Q: The target is a MarR family DNA-binding transcriptional regulator from Desulfobacula.

Target sequence: MAEKKLLGYMLGKLHRLHLAAVKEKIKPLDIQPGHLPFIATLLDHETPMIQDDIGSHVFIDKSVAARGIDSLEKKGFLNRSINPENRRQKLVELTNMSRNIKQKLFDSLNKASEELLSALSPEEQDRLMDLLDRMLHGALKR

Starting minibinder: SAFSGLSDSTLLYVLVLSMYLYVAENGDEEEKKEFADGDEPLPYSPEQIEKMKEVIREQLKKLQ

Computed backbone of the complex, before any changes:
């Protein structure tokens, strides 16, 4: 069997192992994996967001998003306030408690990556990342 | 690299959305439950999947 035929299988398997590692490494943050898209959206937006817009940014149903935002608020990760420009809308923003959440998420992602990469020498890791980057660069330049 | 030029916040958003997209498109019930809030399913319509891919492509275009 040609090794190239296995590429899709190997990438899929490694991706699932990475997801499992990410789930494990984020447990200390007390953030459900399904709520990560809301946190990432708020970090990327940098200003308070209208609550109904957050679900749209990640294509999650409005009622599902509302429950996730409620959970994150109860845990102290975000605050809600009335939008002064439209009192029917709530604005959502990250709290001071979540001040370091971006760095903690990156640290967790790095630890998950290290778990997969640990079977390789440092030189092999550098070469693998270079090869993956070149493959992506070629695919994305279309 | 292919991801040079993204702010840290944008990079994190792309990474998190990409993981969520993978589960929505390819996950089994256990994986979808792990990435869901309780019993609620992830969005799985082909239309939603394509919109998620478009968002990721738009973020990656900011590298140009």
């Amino acid at each position: 069997m040609a090794e190239k035929k296995l590429l899709g299988y190997m990438l899929g398997k490694l991706h699932r192992l990475h997801l499992a590692a990410v789930k494990e490494k984020i447990k200390p943050l007390d953030i459900q994996p399904g709520h990560l898209p809301f946190i990432a959206t708020l970090l990327d937006h940098e200003t308070p967001m209208i609550q109904d817009d957050i679900g749209s940014h990640v294509f999650i149903d409005k009622s599902v998003a509302a429950r996730g935002i409620d959970s994150l608020e109860k845990k102290g990760f975000l605050n809600r306030s009335i939008n002064p420009e439209n009192r029917r809308q709530k604005l959502v923003e990250l709290t001071n408690m979540s001040r370091n959440i971006k760095q903690k998420l990156f640290d967790s992602l790095n630890k998950a990556s290290e778990e997969l990469l640990s079977a390789l020498s440092p030189e092999e890791q550098d070469r693998l990342m270079d090869l993956l980057d070149r493959m992506l660069h070629g695919a994305l330049k279309r | 690299s292919a991801f040079s030029g993204l702010s840290d916040s944008t990079l994190l958003y792309v990474l998190v959305l990409s993981m969520y997209l993978y589960v929505a498109e390819n996950g089994d019930e256990e994986e979808k439950k792990e990435f869901a809030d309780g019993d609620e399913p992830l969005p799985y319509s082909p239309e939603q999947i394509e919109k998620m891919k478009e968002v990721i492509r738009e973020q990656l275009k900011k590298l140009q």

A: Every structure and outcome here is a computer prediction, not a measurement.

Q: Do the binder swaps phenylalanine 35 to tryptophan and tyrosine 44 to phenylalanine leave predicted binding better or worse?

A: Neither; it looks about equal. Trp35 keeps the target's Pro33 and adds Leu19 and a backbone hydrogen bond to Gly34, while the previously unengaged loop position 44 meets target Ile60. The extra contacts bring no clear benefit, so the starting design remains the incumbent, the best so far.

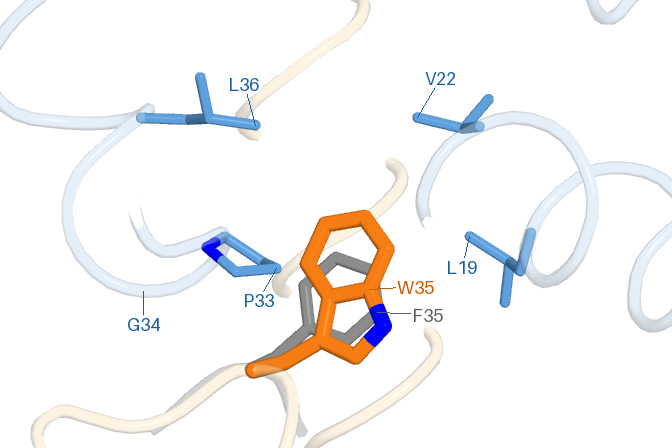
Phenylalanine 35 to tryptophan near target Leu19, Pro33 and Gly34, with the old side chain gray, the new one orange and target residues blue. In every panel, a dashed line is a polar contact in that particular model; only those that persist from model to model count as bonds in the text.

Q: If the binder carries phenylalanine 3 to isoleucine and glutamate 31 to arginine, does binding get stronger?

A: No, it is predicted to weaken greatly, and no reliable pose emerges. In the incumbent, Phe3 rests on target Leu136 and Glu31 forms a salt bridge with target Arg16. Setting arginine against arginine plausibly causes repulsion, though either swap could contribute.

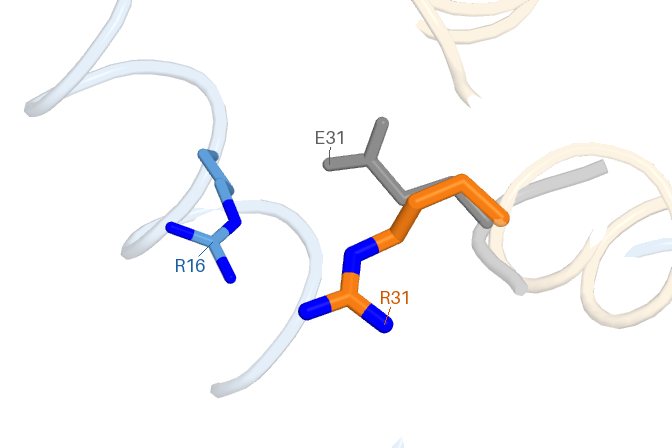
Glutamate 31 to arginine beside target Arg16.

Q: Say we engineer aspartate 8 to serine into the binder. Gain, loss, or no real change?

A: A predicted loss, with the binder's placement uncertain. Asp8, in the first helix, lies against target Lys102 and Phe106. Serine is shorter and neutral, so it may give up an attraction to the lysine.

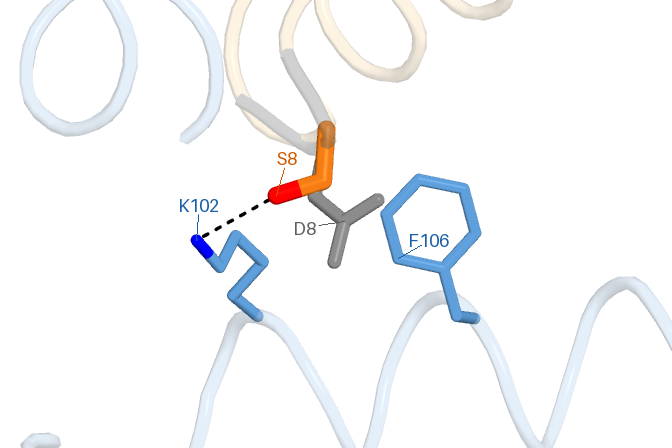
Aspartate 8 to serine near target Lys102 and Phe106.

Q: If I introduce leucine 11 to glutamate, leucine 12 to alanine and aspartate 37 to glutamate, does binding go down?

A: No, it holds steady in the model. Position 11 lets go of target Phe106, while Ala12 keeps it but loses Lys102 and Leu105. Glu37 retains the hydrogen bond to target His35 and reaches Arg67. The binder's Phe3 moves from target Leu136 to Ser113, Glu114 and Leu117. Gains may offset losses, and the incumbent stays.

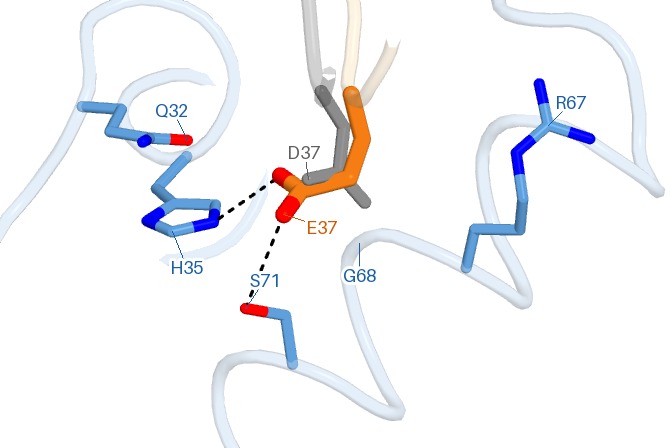
Aspartate 37 to glutamate near target His35 and Arg67.

Q: Do serine 1 to threonine, leucine 12 to arginine and glutamine 48 to glutamate improve recognition of the target?

A: No, predicted recognition worsens sharply, leaving no dependable pose. The incumbent's Ser1 and Gln48 only graze target Asp133 and Phe59, respectively, but its Leu12 nestles against target Lys102, Leu105 and Phe106. A positive charge in that greasy patch, beside a lysine, is a likely but unproven culprit.

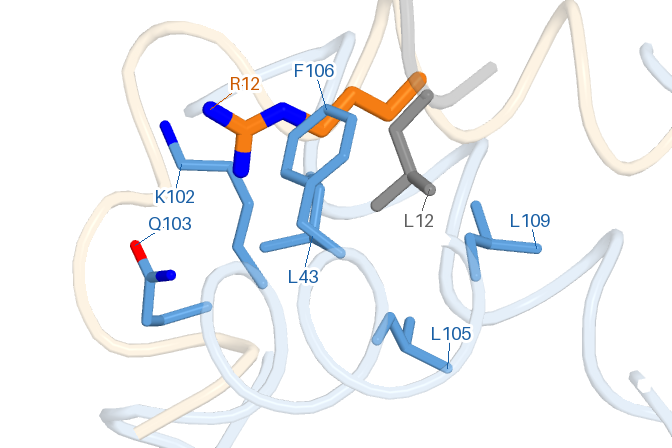
Leucine 12 to arginine, overlaid on the earlier design's pose, near target Lys102, Leu105 and Phe106.

Q: Rate serine 9 to histidine with tyrosine 20 to phenylalanine.

A: Harmful, most likely, and the model cannot settle on a pose. The binder's Ser9 hydrogen-bonds to target Lys102 and the Leu43 backbone, where histidine may be too bulky. Its Tyr20 contacts target Pro37 and Ile60, and phenylalanine removes the hydroxyl. The two effects cannot be separated.

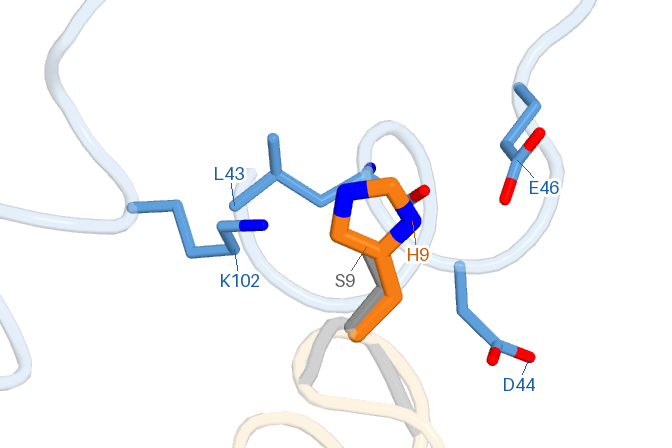
Serine 9 to histidine near target Leu43, Asp44 and Lys102.

Q: Do leucine 15 to alanine and glutamate 50 to lysine leave the binder better or worse than the incumbent?

A: Worse in the prediction, without a convincing pose. The binder's Leu15 just brushes target Phe106 and Leu109, and Glu50 has no lasting partner on the target, so the contacts do not explain this result.

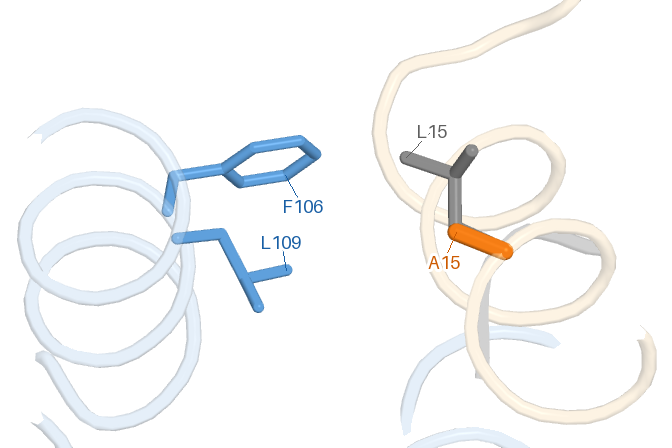
Leucine 15 to alanine near target Phe106 and Leu109.

Q: With tyrosine 22 to tryptophan and lysine 51 to glutamate, does binding get stronger?

A: No, it is expected to stay about the same, so neither is kept. Trp22 covers target His15, Arg16 and Leu19 as tyrosine does. Position 51 still touches target Phe59 despite the charge reversal, suggesting that its carbon stem makes the contact.

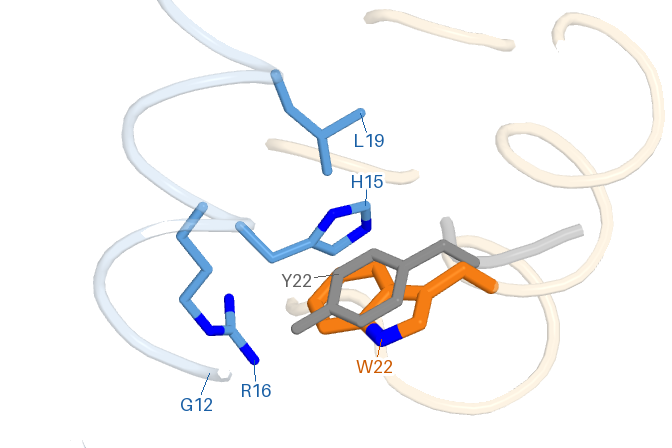
Tyrosine 22 to tryptophan near target His15, Arg16 and Leu19.

Q: Take methionine 52 to glutamate. Gain, loss, or no real change?

A: A large predicted loss, with no trustworthy pose. Met52, in the binder's third helix, leans on target Phe59. A carboxylate is probably costly to bury against that ring where a flexible, nonpolar chain fits.

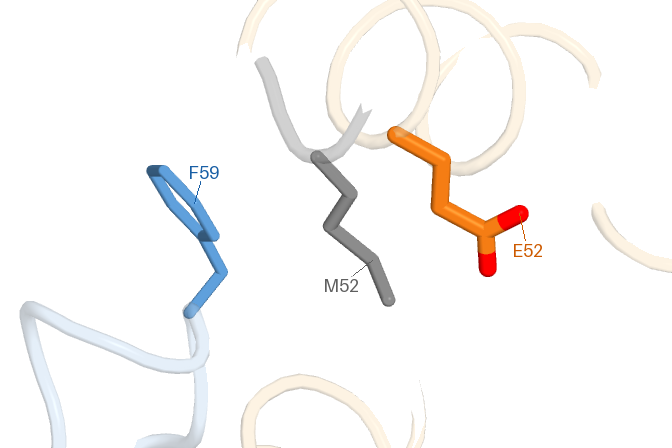
Methionine 52 to glutamate, overlaid on the earlier design's pose, beside target Phe59.

Q: If I introduce glutamate 34 to aspartate and aspartate 37 to methionine, does binding go down?

A: No, predicted binding goes up, and both enter the incumbent. Asp34 preserves the salt bridge to target Lys23, adding Pro33 and a backbone hydrogen bond to Gly34. Met37 trades the hydrogen bond to target His35 for contact with Gly34, His35 and Gly68. Glycines leave room that a nonpolar chain may fill well, but neither swap is tested alone.

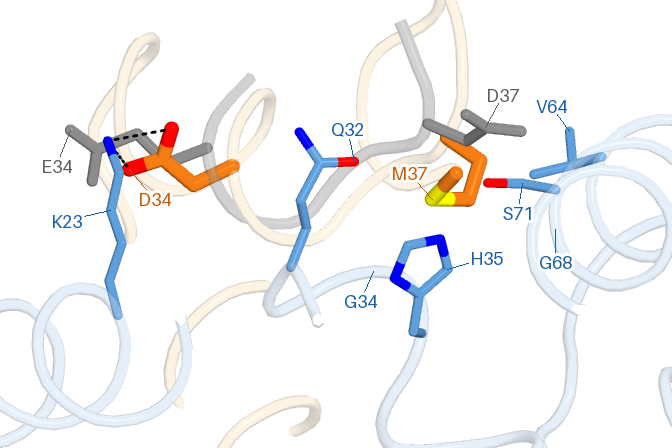
Aspartate 37 to methionine and glutamate 34 to aspartate near target Lys23, Gly34, His35 and Gly68.

Q: Does tyrosine 20 to glutamine improve recognition?

A: Yes, modelled recognition improves, and the swap is kept. The binder's Tyr20 lies against target Ile60, whereas Gln20 meets Pro37 and hydrogen-bonds to the Val58 backbone. The binder's Gln48 also gains a bond to the backbone of target Phe59. A slim amide apparently suits this site, with its available backbone groups, better than a ring.

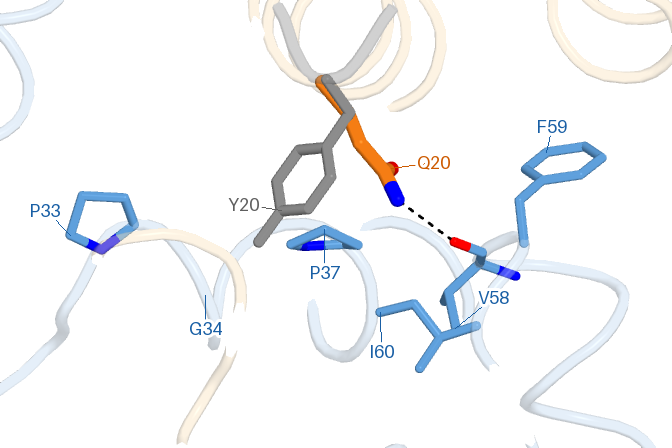
Tyrosine 20 to glutamine near target Pro37, Val58 and Ile60.

Q: Rate glutamate 31 to aspartate with leucine 60 to tyrosine.

A: Harmful, by the prediction. Asp31 still pairs with target Arg16, and Tyr60 still touches target Leu140. The binder's Phe3 loses target Leu136 while its Met37 gains Arg67. The shorter acid or the larger ring may shift the fit, but the contacts give no clear cause.

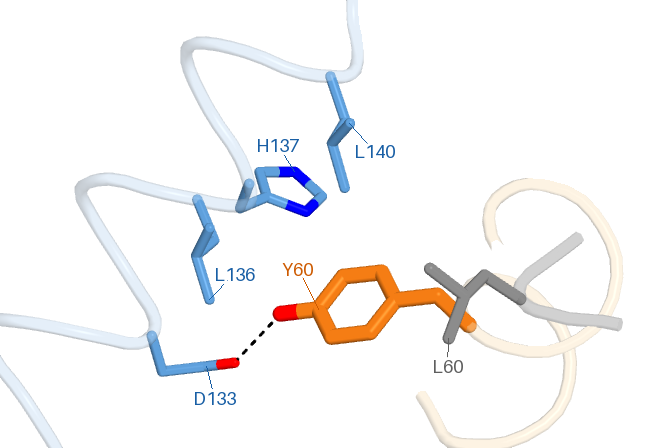
Leucine 60 to tyrosine near target Leu136 and Leu140.

Q: Better or worse with leucine 12 to isoleucine, glutamate 31 to serine and glutamine 48 to glutamate?

A: Far worse, as computed. Ile12 keeps target Leu105 and Phe106 and adds Leu109. However, Ser31 forfeits the salt bridge to target Arg16, and Glu48, lacking an amide donor, loses the bond to the target's Phe59 backbone. The binder's Tyr22 also slips off target Arg16 and Leu19. These losses plausibly outweigh the added contact.

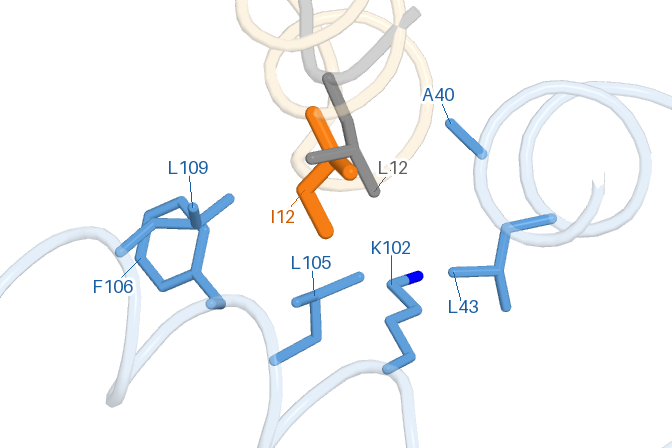
Leucine 12 to isoleucine near target Leu105, Phe106 and Leu109.

Q: If the binder carries tyrosine 13 to isoleucine, glutamate 31 to arginine and glycine 38 to aspartate, does binding get stronger?

A: No, it is predicted to weaken severely, with no credible pose. The binder's Tyr13 spans target Ala40, Thr41 and Asp44 and hydrogen-bonds to the His57 backbone, which isoleucine's side chain cannot do. Arg31 again risks repelling target Arg16. Gly38 has no stable target contact, though replacing it could stiffen the binder's loop.

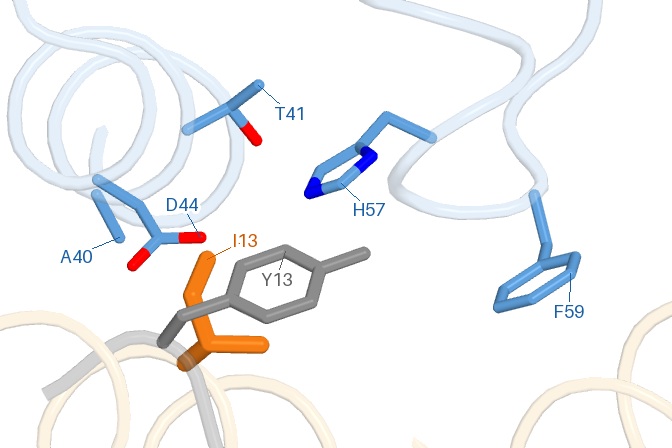
Tyrosine 13 to isoleucine near target Ala40, Thr41, Asp44 and His57.

Q: Say we engineer in tyrosine 13 to arginine, tyrosine 22 to phenylalanine and phenylalanine 35 to tryptophan. Gain, loss, or no real change?

A: A predicted gain, and all three carry forward. Arg13 keeps the bond to the target's His57 backbone and adds a salt bridge with Asp44. Phe22 retains target His15, Arg16 and Leu19, and Trp35 adds target Leu36 to Pro33 and Pro37. The new charge pair is an appealing explanation, but no variant isolates it.

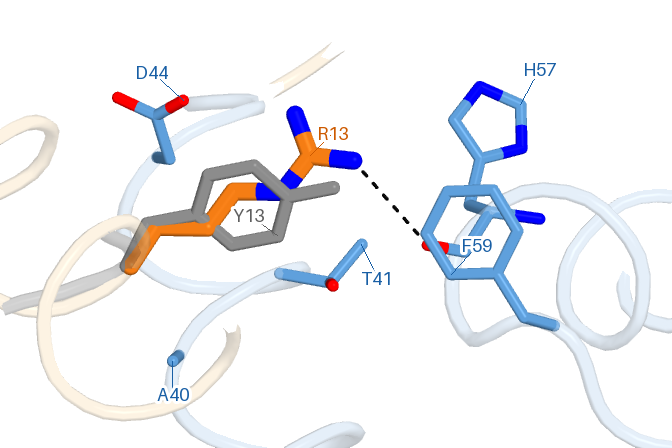
Tyrosine 13 to arginine near target Ala40, Asp44 and His57.

Q: If I introduce glutamine 20 to phenylalanine and phenylalanine 22 to arginine, does binding go down?

A: Yes, it drops in the model. Phe20 touches target Pro37 and Ile60 but gives up the hydrogen bond to the Val58 backbone. Arg22 keeps target His15 and loses Leu19 and Arg16, perhaps repelled by the latter. Either could account for the drop.

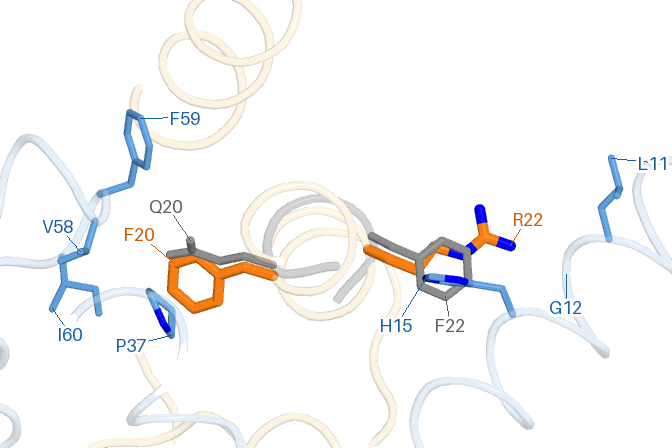
Glutamine 20 to phenylalanine and phenylalanine 22 to arginine near target His15, Pro37, Val58 and Ile60.

Q: Do glutamate 31 to aspartate and methionine 52 to isoleucine improve recognition?

A: No, predicted recognition worsens. Asp31 keeps target Arg16 and Ile52 keeps target Phe59, so the contacts offer no explanation. Both variants with Asp31 fall behind, hinting that reach matters, though each includes another swap.

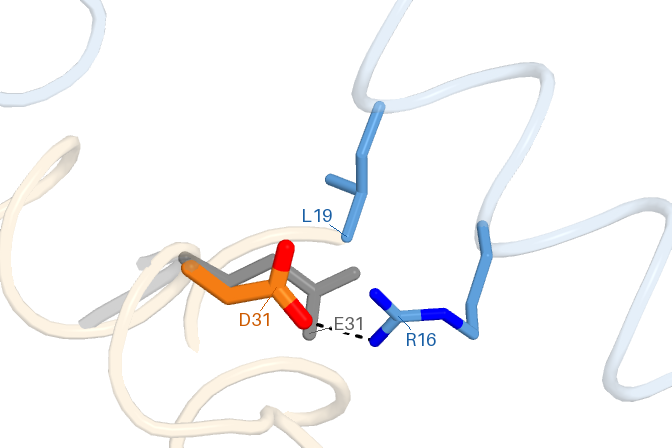
Glutamate 31 to aspartate near target Arg16 and Leu19.

Q: Rate alanine 36 to glycine with valine 55 to phenylalanine.

A: Beneficial, most likely, and both join the incumbent. Loop position 36, previously unengaged, now makes a backbone hydrogen bond with target Gly34, perhaps through glycine's flexibility. Phe55 offers target Phe59 a broader face than valine does. The binder's Gln20 switches its bond from the backbone of target Val58 to that of Pro33, and Trp35 gains target Leu19. The swaps share the credit.

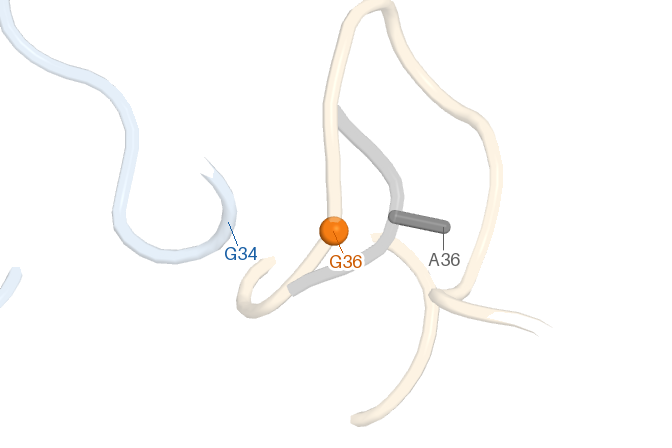
Alanine 36 to glycine beside target Gly34.

Q: Better or worse with glutamate 31 to glycine and methionine 37 to phenylalanine?

A: Worse, the model says. Phe37 keeps target Gly34, His35, Phe38 and Gly68 and adds Val64 and Arg67. But Gly31 abandons target Arg16 and may loosen the binder's second helix, where Trp35 loses target Leu19 and Val22. Wider contact at position 37 apparently does not compensate.

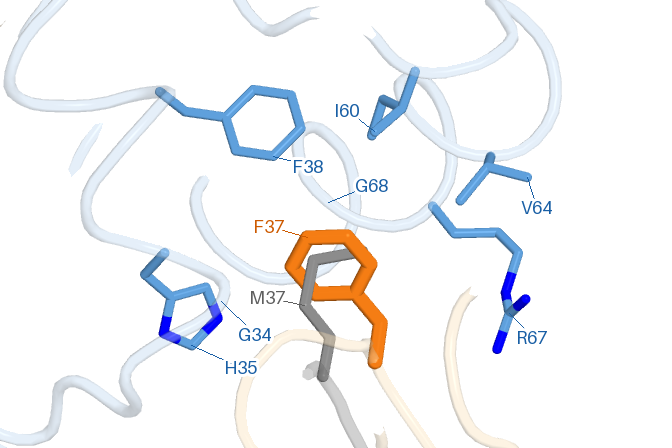
Methionine 37 to phenylalanine near target His35, Phe38, Val64 and Arg67.

Q: Which design is best overall?

A: The incumbent with Arg13, Gln20, Phe22, Asp34, Trp35, Gly36, Met37 and Phe55. It is predicted to bind far better than the start, with a confidently modelled interface.

Final sequence: SAFSGLSDSTLLRVLVLSMQLFVAENGDEEEKKDWGMGDEPLPYSPEQIEKMKEFIREQLKKLQ

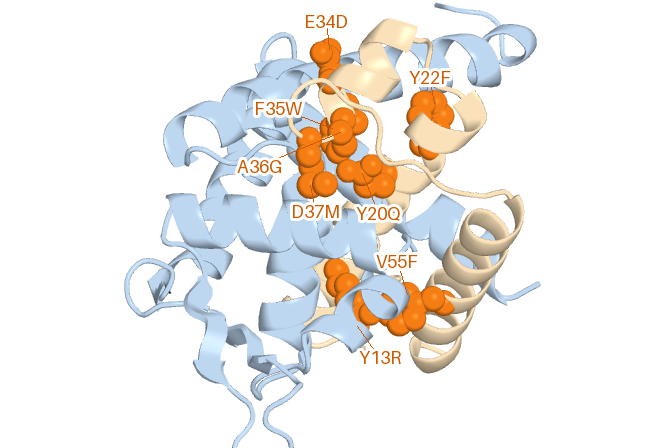
The final complex, with the target pale blue, the binder pale orange and side chains that differ from the start as orange spheres.

Q: What does this target want from a binder?

A: The predictions favor complementary charges: binder Asp8 near target Lys102, Arg13 at Asp44, Glu31 at Arg16 and Asp34 at Lys23. They also favor nonpolar cover, with binder Leu12 against target Phe106, aromatics at 22 and 35 around target Leu19, Met37 by target His35, and Met52 and Phe55 on target Phe59. Glutamine at binder position 20 and glycine at 36 suit the target's backbone around Pro33 and Gly34.

The clearest swaps to avoid, each tested alone, are serine at binder position 8 and glutamate at 52. Evidence from combined swaps also argues against replacing Glu31, arginine at 12 or 22, phenylalanine at 20 and glutamate at 48. Extra contacts do not reliably improve predicted binding, especially when a salt bridge or backbone hydrogen bond is lost alongside them.